Side-chain swaps in an antibody against a Chryseobacterium T9SS protein

The target is a T9SS type A sorting domain-containing protein from Chryseobacterium, possibly just one domain of it. The site is a set of strands and an adjoining loop, and the binder is an antibody Fv.

Target sequence: MENKAYVNANRDGFIISNKNNSNQFEYSILSIDGKEITKGFTNYNKNIDLSKFRKGTYIFRFKNEKGVLESVKIARQ

Starting design: VH: EVQLVQSGAEVKKPGASVKVSCKASGYTFTKYYMHWVRQAPGQGLEWIGGIDPESGETKYRQKFQGRVTMTADTSTSTVYMELSSLRSEDTAVYYCARSPFDEETNIYRFALGVWGQGTLVTVSS VL: DVQVTQSPSSLSASVGDRVTITCRSSQSLTAFFGIRRLSWYLHKPGKAPQLLIYEASNRASGVPDRFSGSGSGTDFTLTISSLQPEDFATYYCMQTGNGLWTFGQGTKVEIK

Predicted starting complex, target first:
Amino acid sequence: MENKAYVNANRDGFIISNKNNSNQFEYSILSIDGKEITKGFTNYNKNIDLSKFRKGTYIFRFKNEKGVLESVKIARQ
Amino acid sequence: EVQLVQSGAEVKKPGASVKVSCKASGYTFTKYYMHWVRQAPGQGLEWIGGIDPESGETKYRQKFQGRVTMTADTSTSTVYMELSSLRSEDTAVYYCARSPFDEETNIYRFALGVWGQGTLVTVSS
Amino acid sequence: DVQVTQSPSSLSASVGDRVTITCRSSQSLTAFFGIRRLSWYLHKPGKAPQLLIYEASNRASGVPDRFSGSGSGTDFTLTISSLQPEDFATYYCMQTGNGLWTFGQGTKVEIK
């Protein structure tokens, strides 16, 4: 099942969607120059809050339920 | 096809400034940090700094802080690097460069996979 | 700043030789998820640098099998298993950890 990020209407968060489950996954957030900003765990279909981040482009990397790394380019508006 | 096309060679006198452009095409300009790298004659590659085209945020190697300014124009997909107070040791080929993108795995790589053709800047009396 | 140092600074070799270049970092280059923040480049005069290896061991698209990378932590190696005429060039490692990007000083591979 393809995972897809959607930036919410107020531009300070996003969701990684999964129609079949809301399981926890491990992630990291990087600035676009490669600096590792934070890591942790969150869930599919749960808002991921970016309100404390400076405006700019970030890389959201996460390990999916198969243990495979995926990444999503996100903007903090 | 991803391309970075730089402005042409420049000849400058000591104390002047130079502004090199790098026009991007074939990708979403604001999603990739643009880097600048130079090579002086007989020297190795030297990272100068980079810019986030979306926010305008820059990061420069300390030795260039105060003499370099990078800007981006999202309407033309162009990054500029301006180097001021030029000295003879600033004679070099200047490159812009961007990361590769792995479409098969959709993973952003922190490496320099796409390069401009280079711009020779010569500083001489 | 993270420093990276290459060894040797130069070497002479013949077509067909196995060539090994090392890159040592002042800090570990292991990032989140175990990703190694080191890349290798080939550079010839008059041409733009060419990415050979990213994340320590992955060949970039179009790079021949004779190029391989290995290593972890602070110690990394580029190997050319059988040197070809087009491989005489200067090789650079680059670290990309922690937001400041640093090239090694380069290794010039010359024809013997």

Binder residues are marked HC (heavy chain) or LC (light chain), and unmarked residues are the target's. Numbering is sequential along each chain. The strands present hydrophobic L30, I59 and L69 among charged residues such as E26, R61 and K73, while the loop runs from I32 to E36.

All structures and binding changes come from a computer model's assessment of the interface, not from measurement. Each candidate is compared with the working design, the best so far, and its swaps are kept only if it comes out ahead.

1. The first candidate is HC Y33N + HC F101Y. The tyrosine, in CDR-H1, rests against I32, while the phenylalanine, in CDR-H3, has no lasting target contact. Predicted binding is about the same. HC N33 hydrogen bonds to K73 and the I32 backbone, perhaps offsetting the lost packing, and HC Y101 remains unengaged.

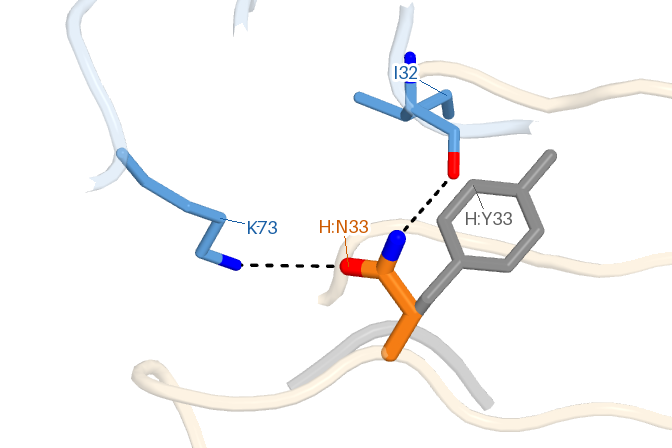
HC Y33N beside I32 and K73, with the old binder overlaid on the new pose, the old side chain gray, the new one orange and target residues blue. Dashes in these pictures mark polar contacts in a single prediction; the discussion ignores those that don't recur across predictions.

2. HC Y33E + HC Y108A replaces the ring on I32 and a CDR-H3 tyrosine that lies against I59 and K73, with backbone hydrogen bonds to R61 and S71. The candidate comes out level in the prediction. HC E33 still meets I32, HC A108 loses contact, and LC F32 picks up T38. The contacts do not explain why the loss costs so little.

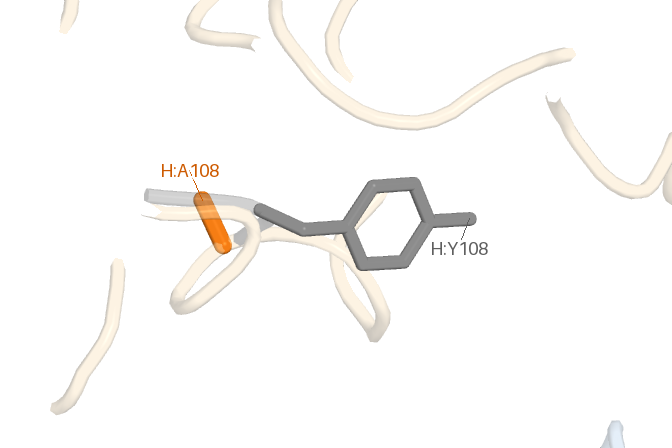
HC Y108A, with the old binder overlaid on the new pose and no target residue near enough to draw.

3. HC N106V changes a CDR-H3 asparagine that hydrogen bonds to the S71 backbone. The prediction hardly moves. Valine only grazes S71, and LC R37 stops packing against G34, so the asparagine's bonds appear dispensable here.

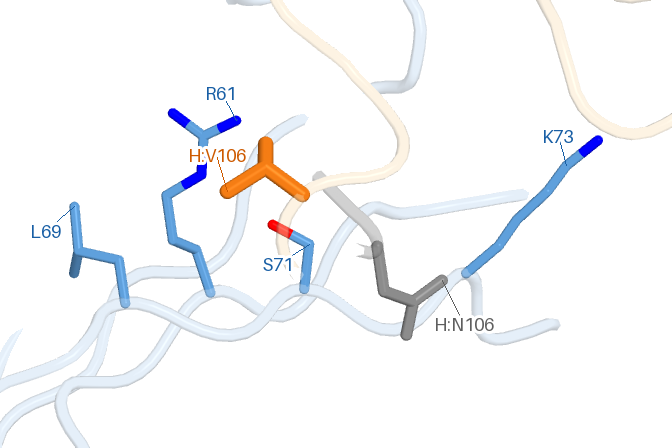
HC N106V with R61, L69, S71 and K73.

4. In CDR-L1, LC R37W replaces an arginine that lies against G34, bonds to its backbone and forms a salt bridge with E36, while sitting near the like-charged R61. This is a poorer predicted binder. Tryptophan merely brushes L30 and R61, although HC I107 gains E70. The large, rigid ring probably fits badly beside the target loop.

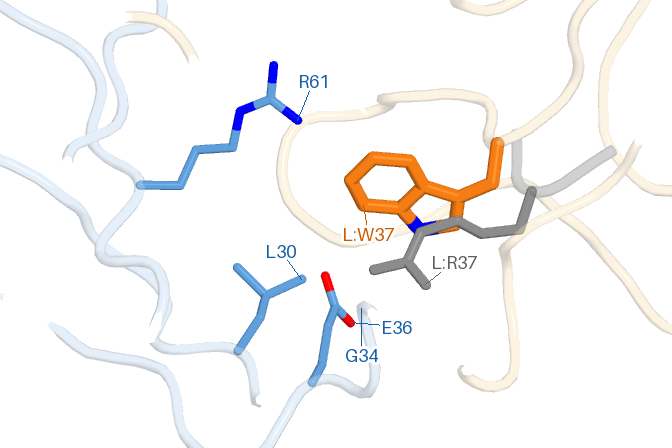
LC R37W with L30, G34, E36 and R61.

5. LC G99V adds a side chain in CDR-L3, where glycine lightly touches D33 and K35. The candidate comes out behind in the prediction. Valine presses against both residues, but more contact need not help: a branched, nonpolar group may crowd these charges or strain the binder's loop.

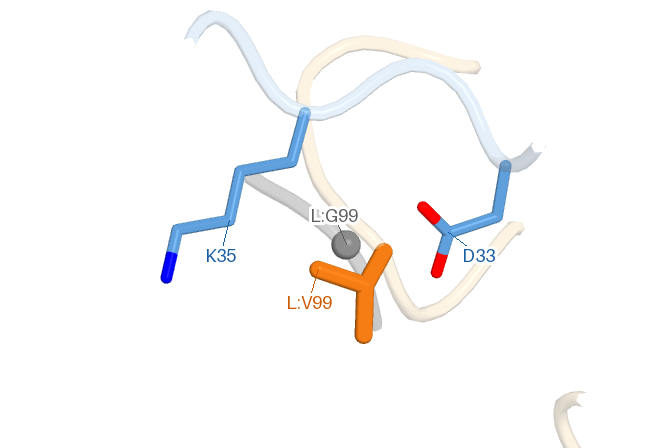
LC G99V beside D33 and K35.

6. HC I107M alters a CDR-H3 isoleucine that leans on L69. The result is a better predicted binder and becomes the working design. Methionine keeps L69 and also reaches R61. Its longer, flexible chain may ease that reach in this particular setting.

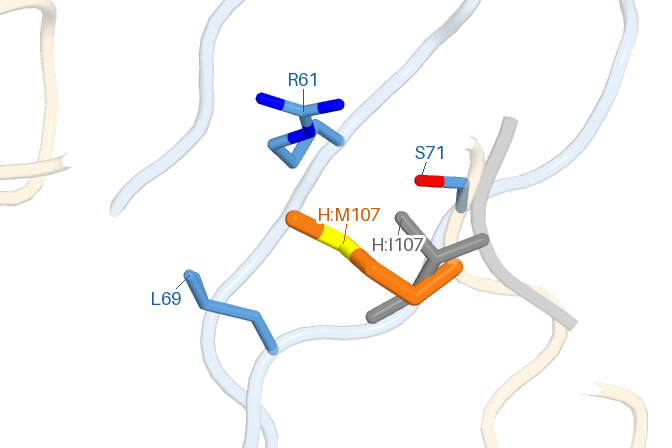
HC I107M with R61, L69 and S71.

7. The next pair is LC F33E + LC T96R. The CDR-L1 phenylalanine nestles among E26, Y27, R61, K63 and L69, and the CDR-L3 threonine skims D33. The candidate falls far behind in the prediction. LC E33 keeps L69 and forms a salt bridge with K63, but lies near negative E26, while LC R96 approaches positive R61. The salt bridge from HC D52 to K73 also disappears. Lost aromatic packing and charge repulsion are likely causes, though the swaps cannot be separated.

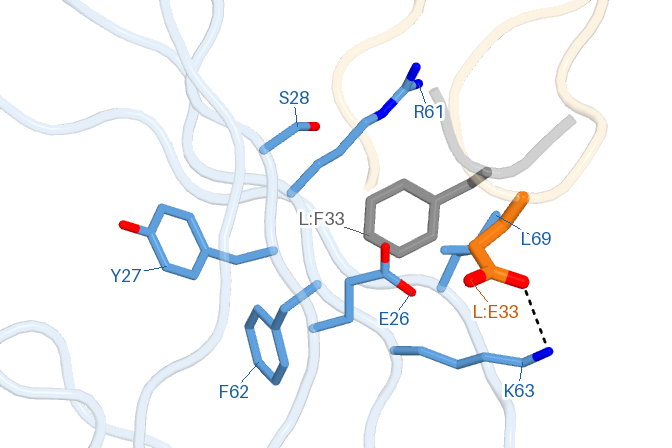
LC F33E among E26, Y27, R61, K63 and L69.

8. HC T30I + HC E54R changes a CDR-H1 threonine at the fringe of K73 and a CDR-H2 glutamate salt-bridged to that lysine. Together they give a poorer predicted binder. HC I30 stays marginal, HC R54 only grazes T57 and A75, and HC D52 also loses its bridge to K73. A positive charge beside the lysine plausibly unsettles this region, although the isoleucine may contribute.

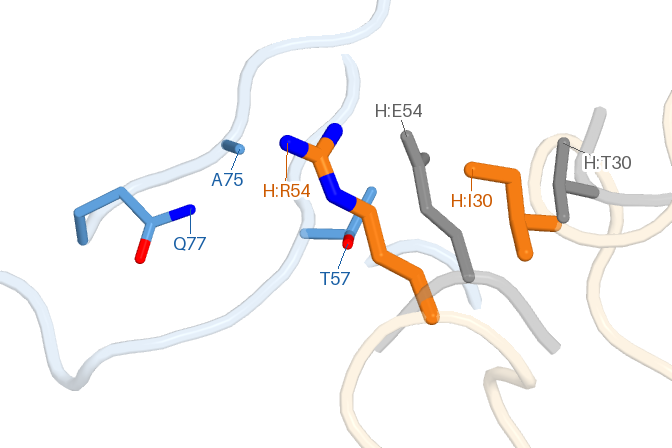
HC E54R and HC T30I with T57, A75 and Q77, the old binder overlaid on the new pose.

9. HC N106R + LC F33H replaces an asparagine now only just reaching S71 and the phenylalanine spanning E26, Y27, R61, K63 and L69. This is a far poorer predicted binder. HC R106 gains a salt bridge with E70 and bonds to the backbones of N3 and S71. However, LC H33 misses R61, and HC F110 leaves L30. The smaller, more polar ring may suit its patch poorly, but neither swap is tested alone.

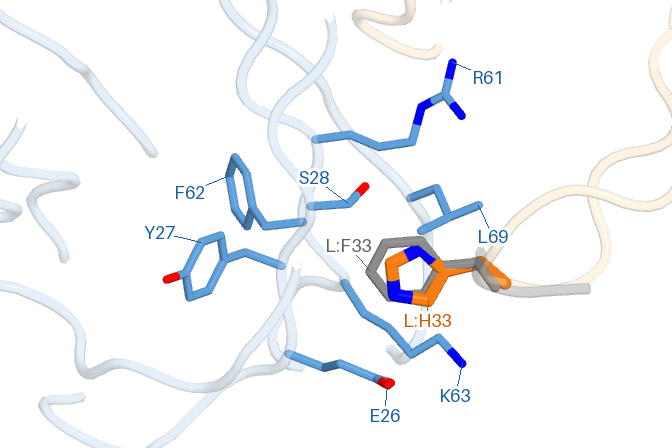
LC F33H among E26, Y27, R61, K63 and L69.

10. In HC E57D + HC S99T, the outgoing CDR-H2 glutamate touches I32 and bonds to the T57 backbone, while the CDR-H3 serine has no stable target contact. The pair comes out ahead in the prediction, and both swaps join the working design. HC D57 keeps the bond and settles against G56, HC Y33 gains T57, and HC M107 gains E70. The shorter acid may fit more neatly, or HC T99, still off the target, may help shape its loop.

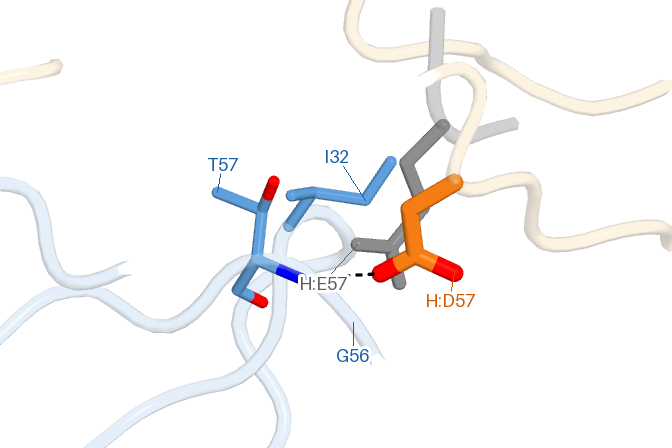
HC E57D with I32, G56 and T57.

11. HC M107I restores isoleucine where methionine contacts R61, L69 and E70. Predicted binding is essentially unchanged, so methionine stays. Isoleucine holds L69 and E70 but not R61, and HC D57 gains a salt bridge with target R54. Methionine's earlier advantage seems to depend on the surrounding sequence.

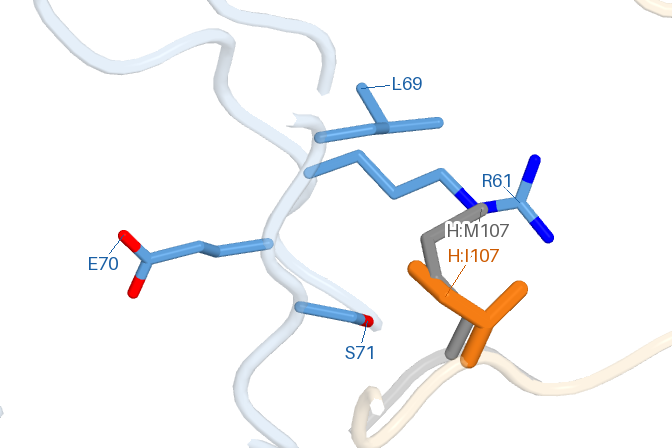
HC M107I with R61, L69, E70 and S71.

12. LC W101A trims a CDR-L3 tryptophan that lies against D33 and hydrogen bonds to its backbone. The prediction puts this candidate far behind. Alanine makes no lasting contact, and the backbone pairing of HC T105 with S71 is lost as well. The indole probably anchors the target loop and may also support neighboring binder loops.

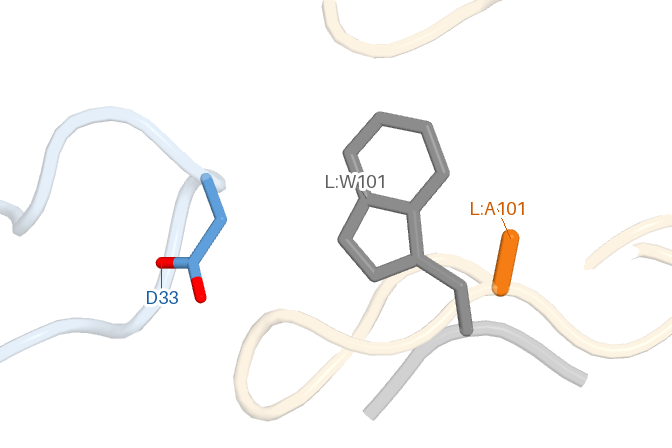
LC W101A beside D33.

13. HC E54Q + LC F32P neutralizes a glutamate bridged to K73 and replaces a CDR-L1 phenylalanine that contacts E26, Y27, S28 and K39, with a backbone hydrogen bond to E36. The candidate roughly ties in the prediction. HC Q54 hydrogen bonds to K73, and LC P32 sits against S28 and E36. These substitute contacts may be enough, or opposing effects may cancel.

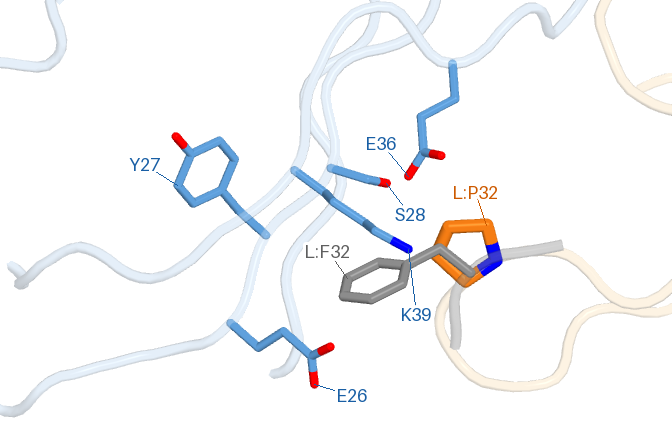
LC F32P with E26, Y27, S28, E36 and K39.

14. HC Y33F + HC M107I changes the tyrosine now lying among I32, T57, I59 and K73, and the methionine on R61, L69 and E70. A better predicted binder results, and both swaps are carried forward. Each new residue keeps the same partners. Since HC M107I alone makes little difference in candidate 11, the gain probably comes from HC Y33F or the combination. Removing the hydroxyl may spare the cost of burying a polar group against I32 and I59.

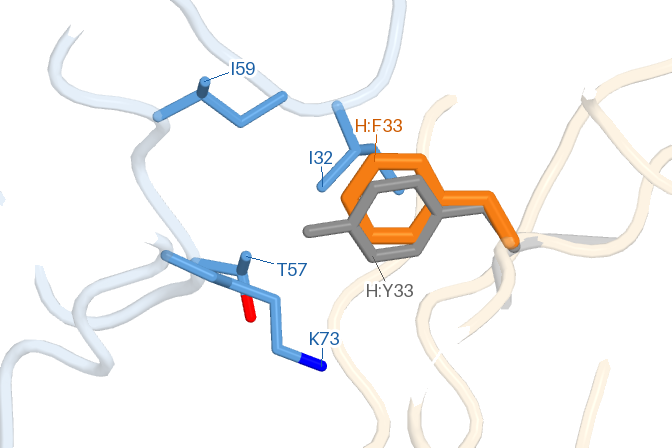
HC Y33F with I32, T57, I59 and K73.

15. LC G99A adds a methyl group where glycine brushes D33, G34 and K35. The candidate is neither ahead nor behind in the prediction. Alanine forms no persistent contact. Set beside the valine result, this suggests room for a small side chain only.

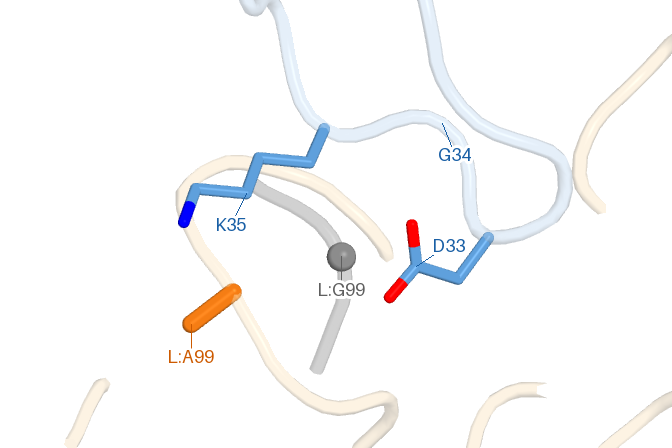
LC G99A beside D33, G34 and K35.

16. HC D57P replaces the aspartate that rests on G56 and bonds to the T57 backbone. It yields a comparable predicted binder. Proline lies against both residues, and HC W47 gains D33, so added packing may make up for the missing hydrogen bond.

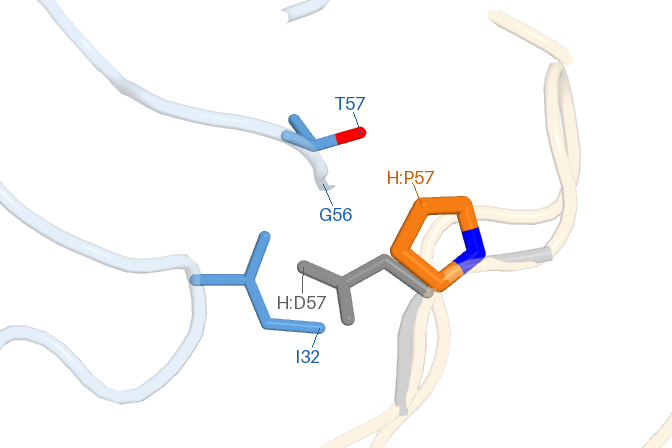
HC D57P with I32, G56 and T57.

17. HC I107P + LC R37S removes the isoleucine on R61, L69 and E70, and the arginine that holds G34 while lying near R61. The prediction is about even. HC P107 only skims S71 and LC S37 disengages, but HC N106 reaches L69 and HC Y108 gains a backbone hydrogen bond to S71. These adjustments, with relief of the repulsion from R61, may balance the losses.

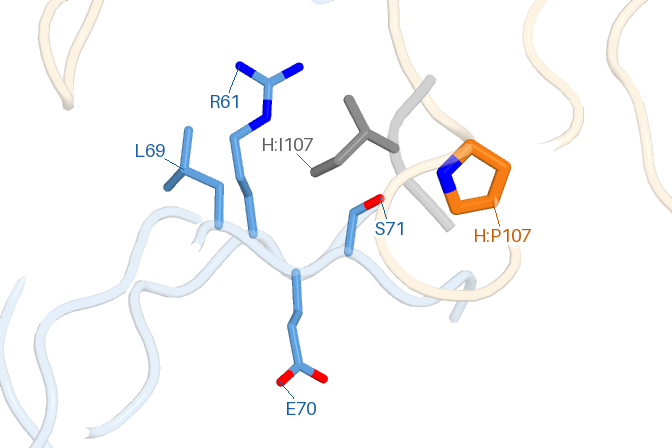
HC I107P with R61, L69, E70 and S71.

The best design overall is candidate 14, a far better predicted binder than the start, with a confidently modelled interface. It carries HC Y33F + HC E57D + HC S99T, with HC position 107 back at isoleucine.

Final design: VH: EVQLVQSGAEVKKPGASVKVSCKASGYTFTKYFMHWVRQAPGQGLEWIGGIDPESGDTKYRQKFQGRVTMTADTSTSTVYMELSSLRSEDTAVYYCARTPFDEETNIYRFALGVWGQGTLVTVSS VL: DVQVTQSPSSLSASVGDRVTITCRSSQSLTAFFGIRRLSWYLHKPGKAPQLLIYEASNRASGVPDRFSGSGSGTDFTLTISSLQPEDFATYYCMQTGNGLWTFGQGTKVEIK

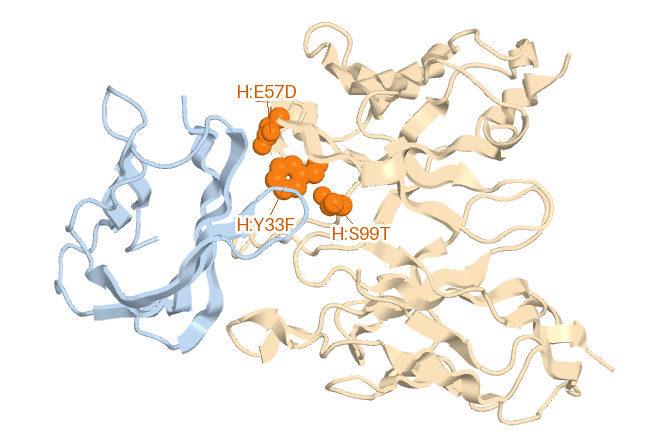
The final complex, with the target pale blue, the binder pale orange and side chains that differ from the start as orange spheres.

Against this target, the predictions favor well-placed aromatic side chains. The clearest case is tryptophan at LC 101, which holds D33 in the loop. Phenylalanine is favored at LC 33, across the strands around R61 and L69, and at HC 33, against I32 and I59, although the evidence for both comes from paired swaps. HC F110 also covers L30 and I59 but is never varied. Some rings seem to matter less, since candidates lacking HC Y108 or LC F32 hold level.

Around this core, the predictions favor acidic or hydrogen-bonding partners for K73, supplied by HC D52 and HC E54. Aspartate at HC 57 is favored together with threonine at HC 99, and proline can stand in for the aspartate. HC 107 accepts isoleucine or methionine against L69, while LC 99 does best as glycine or alanine. The changes to avoid are added bulk beside the target loop, as in LC R37W and LC G99V, loss of the LC W101 ring and, less certainly, polar replacements for LC F33 or new positive charges facing R61 and K73.